Biochemist: The target is a heavy-metal-associated domain-containing protein from Bacteroidota: MVKVFKTDVAYTEKAKHIVHHLLQKYPYLCINFDLEDEDKIMRIEGTFFKAADIIHCLKEQGHCCVDLPIDLE

The starting antibody Fv, numbered sequentially along each chain, is: VH: QVQLQQSGPRLVRPSQTLSLTCAISGDSISSSGVIWNWIRQSPSRGLEWLGYTYVRDRWINDYAVSVKSRITVNPDTSRNQFTLQLNSVTPEDTALYYCARLDGSGAFDYWGQGTLVTVSS VL: QSALTQPASVSGSPGQSITISCTGTSSDVGNYILLSWYQQHPDKAPKVLLYYWDTRASGVSSRFSGSKSGNTASLTISGLQAEDQADYHCSSRASRGKMVFGGGTKLTVL

Computed backbone of the complex, before any changes:
């Protein structure tokens, strides 16, 4: 399953920190950032994860995160 | 300290099933936040990821496309171990087989000692 | 056949610095944070050196460093020592969460 998120994560070292935090809870996820995109896209692939849990994790780290429809992008 | 101890036959005939076991000490196969993998190594293909198992609300597996039709990885919680079964082997399956743990840093942090399996008649 | 390309071999003299490359696509290396490096001595299992392309694993010497530029990740070994003679592998997650390895690089210390 693949989910795509708009974020406010601005640069690589912050993205690395977010990935580290997520992998402590969900080590099975594949997580990519496209920081050159103005929406600071985060793409997550894996099984049995919920967008709400991902959004909550980013909020705990002080970041906005919005679930985007897969088919539109 | 986490240790992965491998066991299994070193010689398998073509068309038979290769079976290997990875016993875990210093950690639980049911630990959250880790993934249990099989990887093999040969001179022609280098390191090749084969598949994994891990548990959330149920046991979840995934396999490399190249072996997906022939592979099974099974956890055994009572023995704190996991197994590799590779069916219908050919000489191209001759390799050094490793089990490995993938941790929350996204890296293979502990490896078994390796088992050289020869597929030959 | 590997999604990540490494040179087959590199060599250096004691005290020199050497660099091993790992080249993929933007989805494998450029935008991908989950890249790791492994050292493998003969007849031994691989040992993780770096994760997140540049973060050293516990107990790994600061002589090992990592960088990433475009579609290429690099492992640099400074102050080369005889015990650094080994095979070196990069690894990343491919599309759909599958793990991939580079073809491996044999480092010879002359």
């Amino acid at each position: 399953m693949v989910k795509v998120f708009k974020t406010d994560v601005a640069y690589t070292e912050k993205a690395k920190h977010i990935v580290h935090h997520l992998l402590q809870k969900y080590p099975y996820l594949c997580i990519n950032f496209d920081l050159e995109d103005e929406d600071k896209i985060m793409r997550i692939e894996g099984t049995f994860f919920k967008a709400a849990d991902i959004i909550h994790c980013l909020k705990e780290q002080g970041h906005c995160c919005v679930d985007l429809p897969i088919d539109l992008e | 300290q986490v240790q992965l101890q491998q066991s299994g036959p070193r010689l398998v005939r073509p068309s038979q099933t290769l079976s290997l076991t990875c016993a875990i000490s210093g950690d639980s196969i049911s630990s959250s936040g880790v993934i249990w993998n099989w990887i093999r190594q040969s001179p022609s293909r280098g390191l090749e990821w084969l598949g994994y198992t891990y548990v959330r609300d149920r046991w979840i597996n995934d396999y490399a496309v190249s072996v997906k039709s022939r592979i099974t990885v099974n956890p055994d919680t009572s023995r704190n171990q996991f197994t590799l079964q590779l069916n219908s082997v050919t000489p191209e399956d001759t390799a050094l087989y490793y089990c490995a743990r993938l941790d929350g840093s996204g890296a293979f942090d502990y490896w078994g000692q390796g088992t050289l399996v020869t597929v030959s008649s | 056949q590997s999604a990540l390309t490494q040179p087959a071999s590199v060599s250096g003299s004691p005290g020199q610095s050497i660099t091993i490359s790992c080249t993929g696509t933007s989805s494998d290396v450029g935008n991908y944070i989950l890249l790791s490096w492994y050292q493998q001595h003969p007849d031994k299992a691989p040992k993780v050196l770096l994760y997140y392309w540049d973060t050293r694993a516990s107990g790994v010497s600061s002589r090992f460093s990592g960088s990433k530029s475009g579609n290429t990740a690099s492992l640099t070994i400074s102050g080369l020592q005889a015990e650094d003679q080994a095979d070196y592998h990069c690894s990343s997650r491919a599309s759909r969460g599958k793990m991939v390895f580079g073809g491996g690089t044999k480092l010879t210390v002359l």

All structures and binding outcomes here are computer predictions, not measurements.

What does light-chain I33L+R93K do?

Structural biologist: I33 rests against target A15 and K16, while R93 touches C30 and hydrogen-bonds to the P27 and L29 backbone. The predicted effect is negative, so the start remains our baseline. No reliable binding arrangement emerges to explain why.

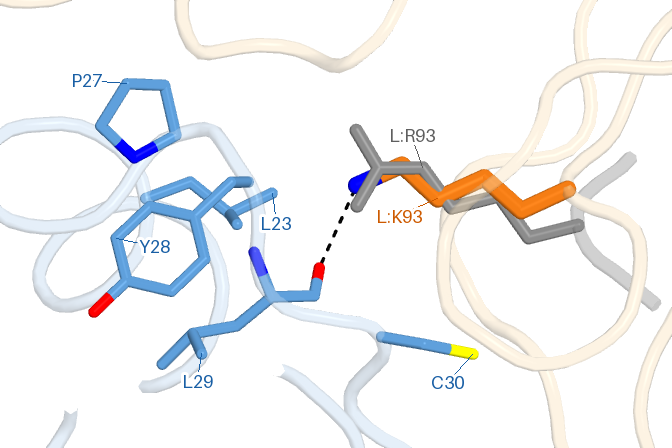
Light-chain R93K near target P27, L29 and C30, with the old side chain gray, the new orange and target residues blue. Dashes in these pictures mark polar contacts in a single prediction; the text goes by what most predictions agree on, which may be fewer bonds.

Biochemist: And heavy-chain R58K+D103L with light-chain R93I+R96Y?

Structural biologist: The heavy-chain pair has no stable contacts; R93 bonds to the target's backbone, and R96 to its E45. These mutations are predicted to diminish binding. The antibody's placement is uncertain, though isoleucine could not supply arginine's side-chain hydrogen bonds.

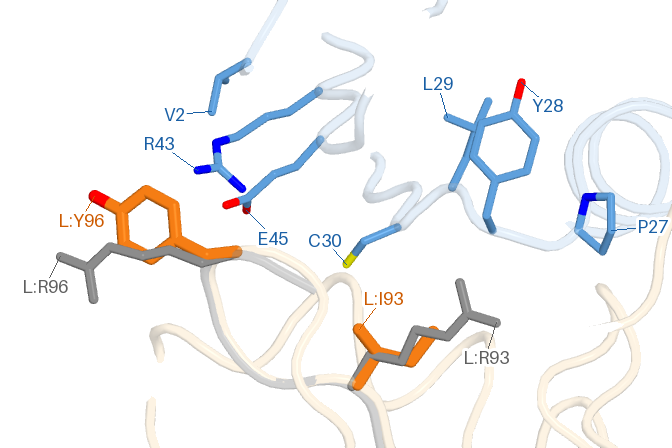
Light-chain R93I+R96Y overlaid on the earlier pose, near target L29, C30 and E45.

Biochemist: What about heavy-chain I35L+D103N?

Structural biologist: I35, in CDR-H1, lies against target P27 and Y28; D103 has no regular partner. The predicted effect is positive, making this the baseline. Leucine covers the same residues, N103 stays unengaged, and heavy-chain R56 stops packing against Y28, so the contacts don't explain the gain.

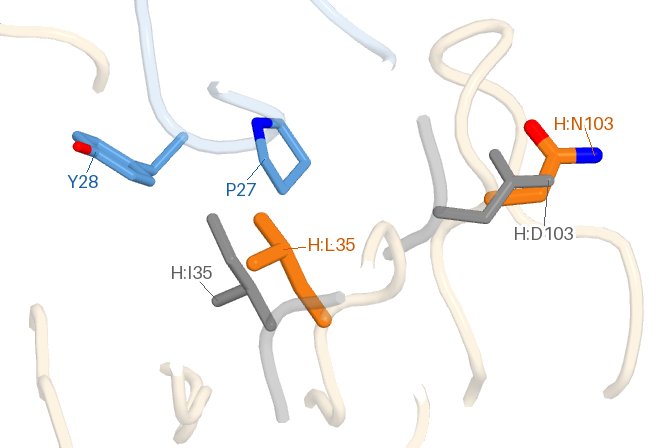
Heavy-chain I35L+D103N with target P27 and Y28.

Biochemist: Suppose we add heavy-chain L102F and light-chain I33L+R93K?

Structural biologist: L102 has no lasting contact, I33 meets target A15, K16 and V19, and R93 bonds to the P27 and L29 backbone. This is predicted to boost binding greatly and is carried forward. F102 grazes P27, L33 keeps A15 and K16, and K93 keeps the L29 bond. Heavy-chain G33 gains a backbone bond to target Q24, and heavy-chain Y52 and I60 reach Y28 as R56 lets go. The light-chain pair fared poorly earlier, so its surroundings probably matter.

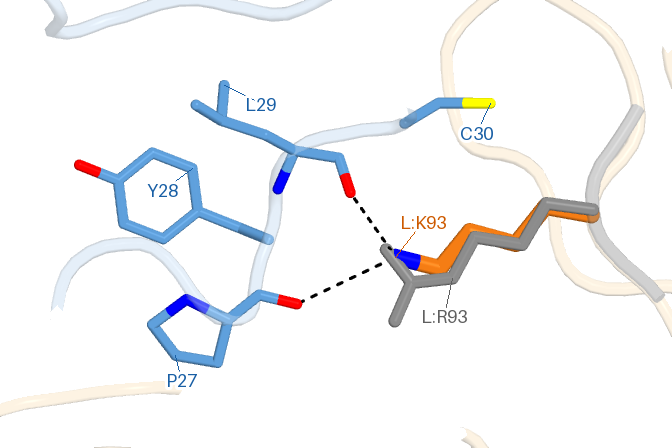
Light-chain R93K beside target P27 through C30.

Biochemist: How about heavy-chain L35W+I60M with light-chain N31W+D54A?

Structural biologist: L35 and I60 cover target P27, Y28 and F48 between them, N31 lies along N32 to D34, and D54 forms a salt bridge with K16. The predicted effect is strongly negative, with no dependable pose. Tryptophan's bulk or the missing charge could be responsible.

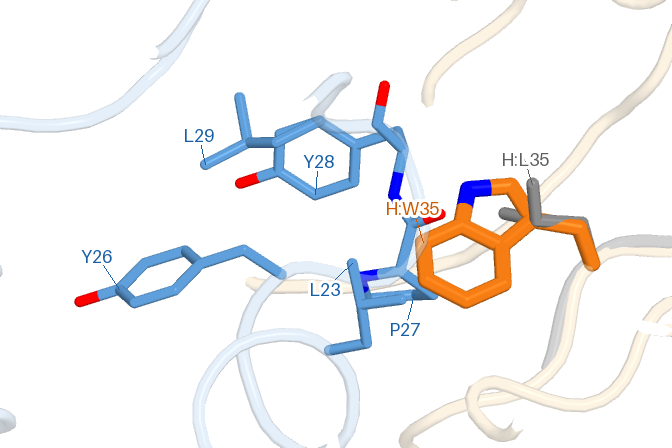
Heavy-chain L35W overlaid on the earlier pose, near target P27 and Y28.

Biochemist: And heavy-chain S105N with light-chain G30R?

Structural biologist: S105 brushes target H20, and G30 has no steady partner. The pair is predicted to diminish binding sharply. Neither gains a contact, while heavy-chain Y52 and I60 leave target Y28, suggesting an indirect cost.

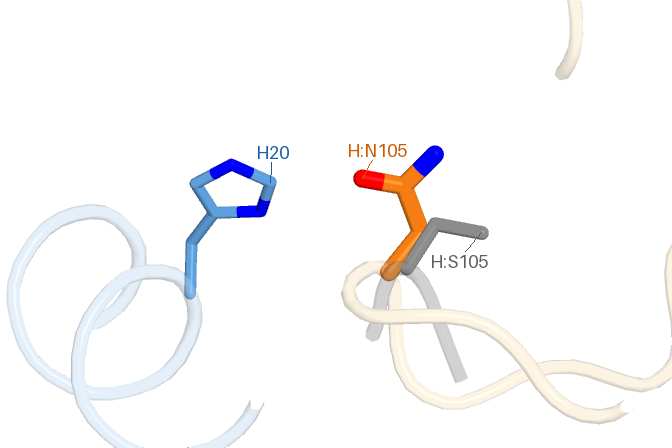
Heavy-chain S105N beside target H20.

Biochemist: What if light-chain Y32L joins those two mutations?

Structural biologist: Y32 only skims target C30 to N32. Against the baseline, the predicted effect is negative. L32 disengages, and heavy-chain G33 loses its Q24 bond. R30 reaches target N32 and R43, where the neighboring positive charges may repel.

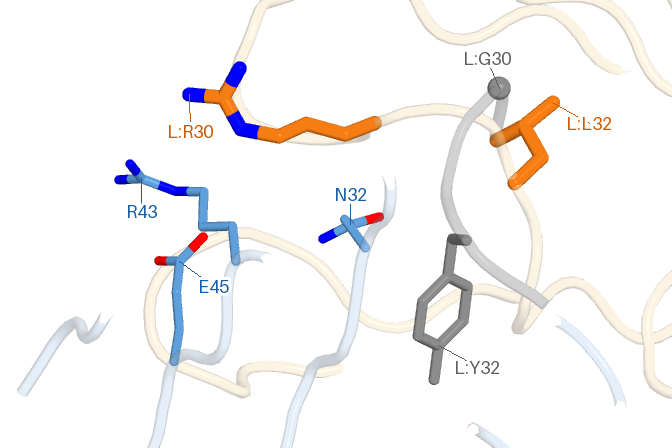
Light-chain G30R+Y32L near target N32 and R43, with the old binder overlaid on the new pose.

Biochemist: What comes of light-chain S27T+Y52H?

Structural biologist: S27's backbone bonds to target N32, and Y52 leans on K16. This round is predicted to diminish binding. Both contacts survive, so the cost may lie elsewhere: heavy-chain G33 and Y52 lose target Q24 and Y28, respectively.

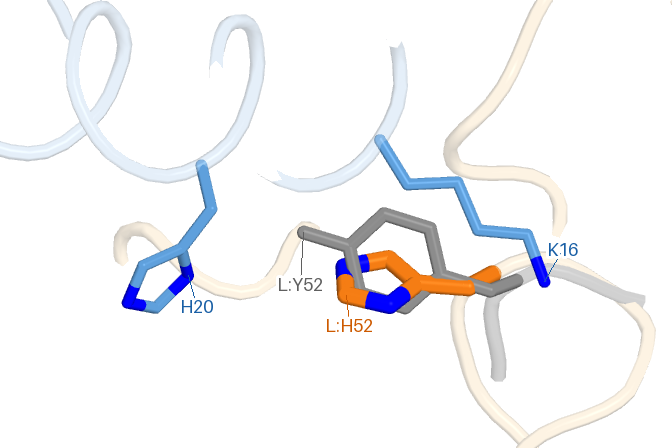
Light-chain Y52H near target K16 and H20.

Biochemist: And heavy-chain G104S with light-chain G30R+L34Q+A94T?

Structural biologist: G104 lightly touches target H20, L23 and Q24; L34 sits against V19 and L23; the others lack stable contacts. The predicted effect is positive, and all four enter the baseline. S104 nestles against L23 and Q24, Q34 retains L23, T94 grazes C30, and R30 stays free. Serine may fill space beside the helix, but no mutation can be credited alone.

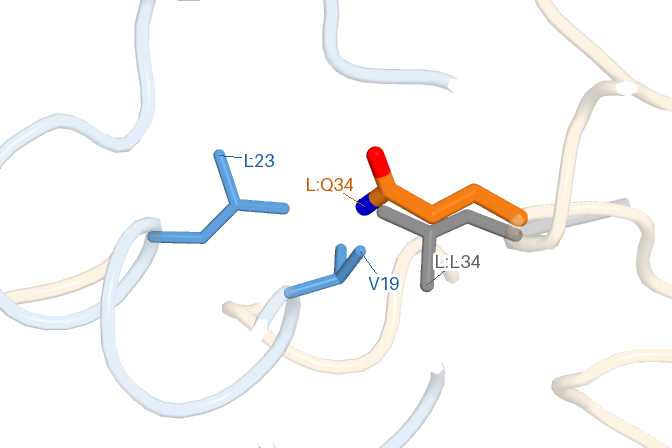
Light-chain L34Q beside target V19 and L23.

Biochemist: What about heavy-chain Y54L with light-chain D54S?

Structural biologist: The tyrosine covers target P27 and Y28; the aspartate pairs with K16, near the like-charged E13. Here the predicted effect is negative. Leucine keeps only Y28, and serine hydrogen-bonds to K16. Losing the broad ring and salt bridge probably outweighs any relief from repulsion.

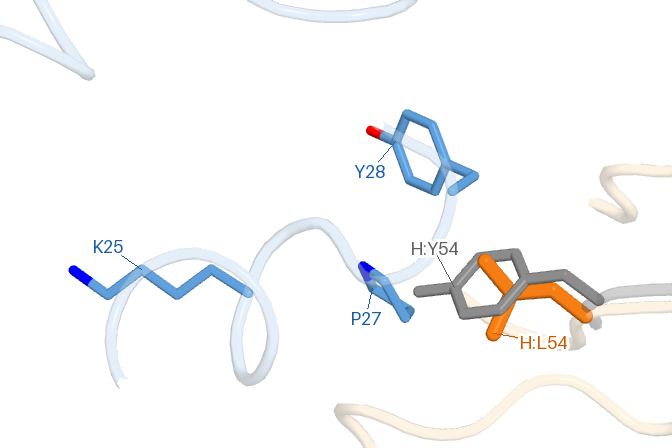
Heavy-chain Y54L near target P27 and Y28.

Biochemist: How does heavy-chain G33V+R58M fare?

Structural biologist: G33 bonds backbone to backbone with target Q24, and R58 rests on F48. The mutations are predicted to diminish binding substantially. Both interactions disappear, with valine merely brushing Q24 and P27. Having no side chain may let glycine approach more closely.

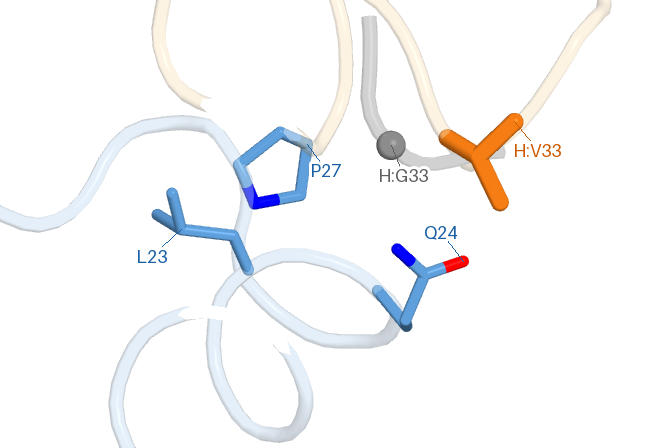
Heavy-chain G33V near target Q24 and P27.

Biochemist: And light-chain Q34N+T55S+K93L+S95H?

Structural biologist: Q34 contacts target L23, K93 bonds to the L29 backbone, and T55 and S95 skim K16 and E45, respectively. The predicted effect is strongly negative. No trustworthy pose results, but leucine's lack of a side-chain hydrogen-bond donor is one plausible cause.

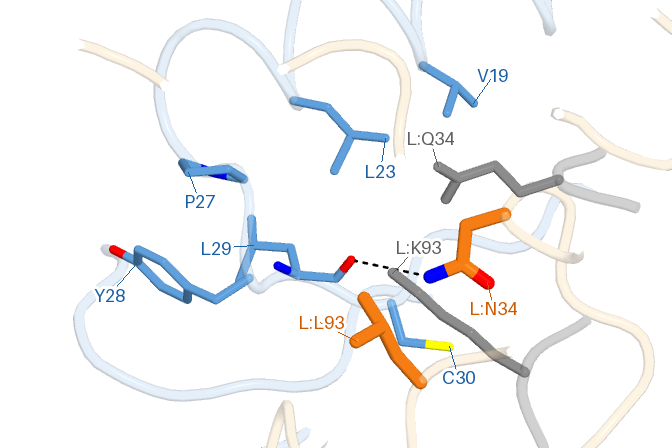
Light-chain Q34N+K93L near target L23, L29 and C30.

Biochemist: What of heavy-chain S32M+L35I+S105N with light-chain D54M?

Structural biologist: The serines graze target Q24 and H20, L35 meets P27 and Y28, and D54 pairs with K16. This set is predicted to diminish binding greatly. Methionine cannot form that salt bridge, though with the placement unresolved, the cause stays uncertain.

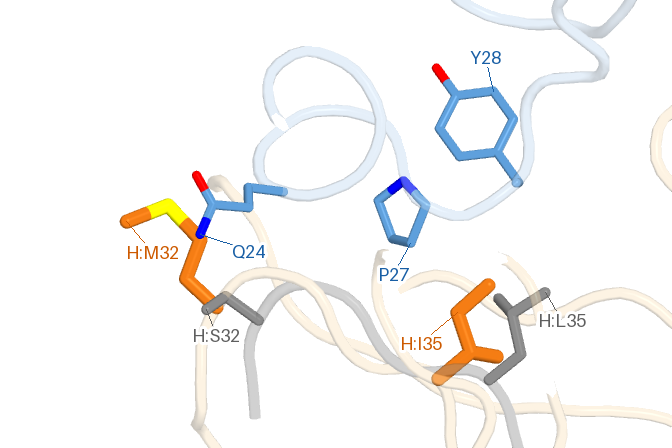
Heavy-chain S32M+L35I near target Q24, P27 and Y28.

Biochemist: And heavy-chain S105N with light-chain R96S?

Structural biologist: S105 just reaches target H20, as R96 does E45. The pair is predicted to boost binding and becomes the baseline. N105 hydrogen-bonds to H20, while S96 has no consistent partner. The longer amide may help, but earlier combinations containing it lost ground, so any benefit seems to depend on context.

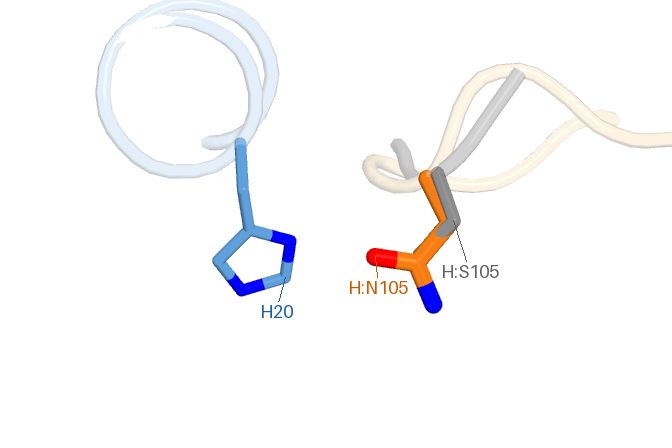
Heavy-chain S105N with target H20.

Biochemist: What does light-chain L33V+K93S do?

Structural biologist: L33 lies against target V19 and F33; K93 touches C30 and bonds to the P27 and L29 backbone. The predicted effect is negative. Valine trades F33 for K16, and serine, probably too short to reach the backbone, only grazes C30.

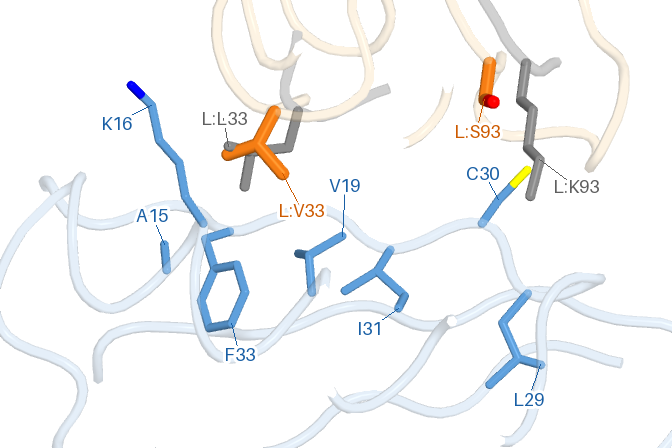
Light-chain L33V+K93S near target K16, V19, C30 and F33.

Biochemist: How about heavy-chain S104G with light-chain R30G+Q34L+K93R?

Structural biologist: S104 now bonds to target H20, Q34 to the I31 backbone, and K93 to the P27 and L29 backbone; R30 is unengaged. These reversions are predicted to diminish binding steeply. Arginine still bonds to the backbone, but the H20 and I31 bonds vanish and heavy-chain G33 and I60 lose contacts, which may together explain the drop.

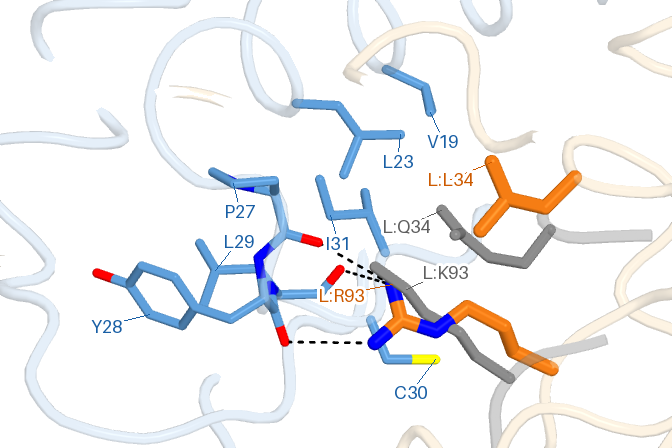
Light-chain Q34L+K93R near target L23 and P27 through I31.

Biochemist: And heavy-chain G106Y with light-chain N31R?

Structural biologist: G106 skims target L23, and N31 rests against N32. The predicted effect is strongly negative, and no convincing pose emerges. Tyrosine might crowd the helix, or arginine might repel target R43.

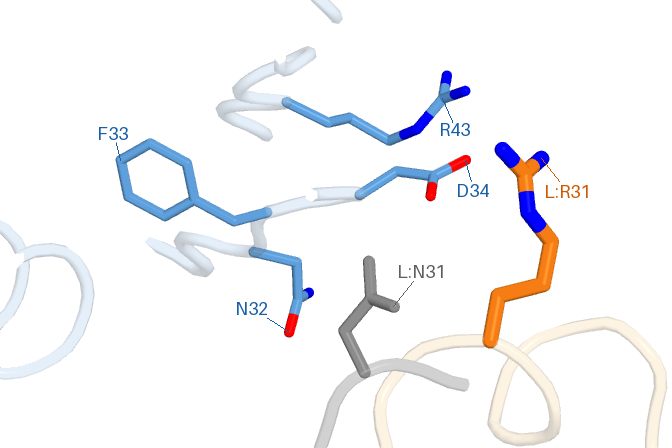
Light-chain N31R overlaid on the earlier pose, near target N32 and R43.

Biochemist: Which design comes out best?

Structural biologist: The one carrying heavy-chain I35L+L102F+D103N+G104S+S105N and light-chain G30R+I33L+L34Q+R93K+A94T+R96S. Together these are predicted to boost binding greatly over the start, with a confidently modelled interface: VH: QVQLQQSGPRLVRPSQTLSLTCAISGDSISSSGVLWNWIRQSPSRGLEWLGYTYVRDRWINDYAVSVKSRITVNPDTSRNQFTLQLNSVTPEDTALYYCARFNSNGAFDYWGQGTLVTVSS VL: QSALTQPASVSGSPGQSITISCTGTSSDVRNYLQLSWYQQHPDKAPKVLLYYWDTRASGVSSRFSGSKSGNTASLTISGLQAEDQADYHCSSKTSSGKMVFGGGTKLTVL

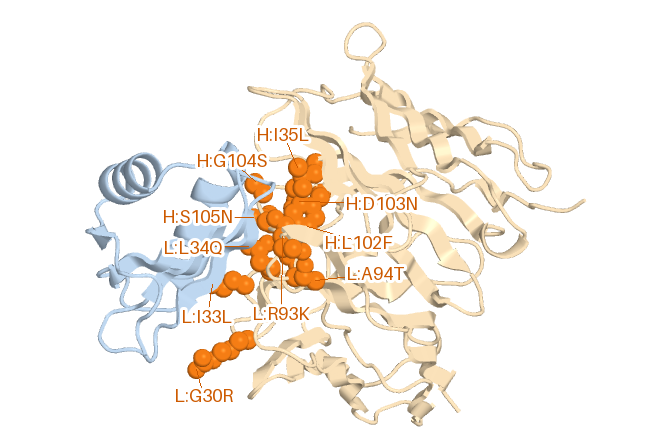
The final complex, with the target pale blue, the binder pale orange and changed side chains as orange spheres.

Biochemist: So what does this target want from a binder?

Structural biologist: Around target P27, Y28 and F48, the predictions favor broad packing from heavy-chain L35, Y54, I60 and the long R58. Along the helix, they favor heavy-chain glycine at 33 for the Q24 backbone, and compact polar S104 and N105 for H20.

On the light chain, they favor a long hydrogen-bond donor at 93 for the target's P27 and L29 backbone, glutamine at 34 for its I31 backbone, and hydrophobic L33 against V19 and F33. Target K16 suits light-chain aromatics Y52 and W53, polar T55 and acidic D54.

They disfavor shortening light-chain K93, neutralizing light-chain D54, and adding bulk at heavy-chain 33, 35 or 106 or light-chain 31. Since the mutations always come in groups, each of these preferences is an inference.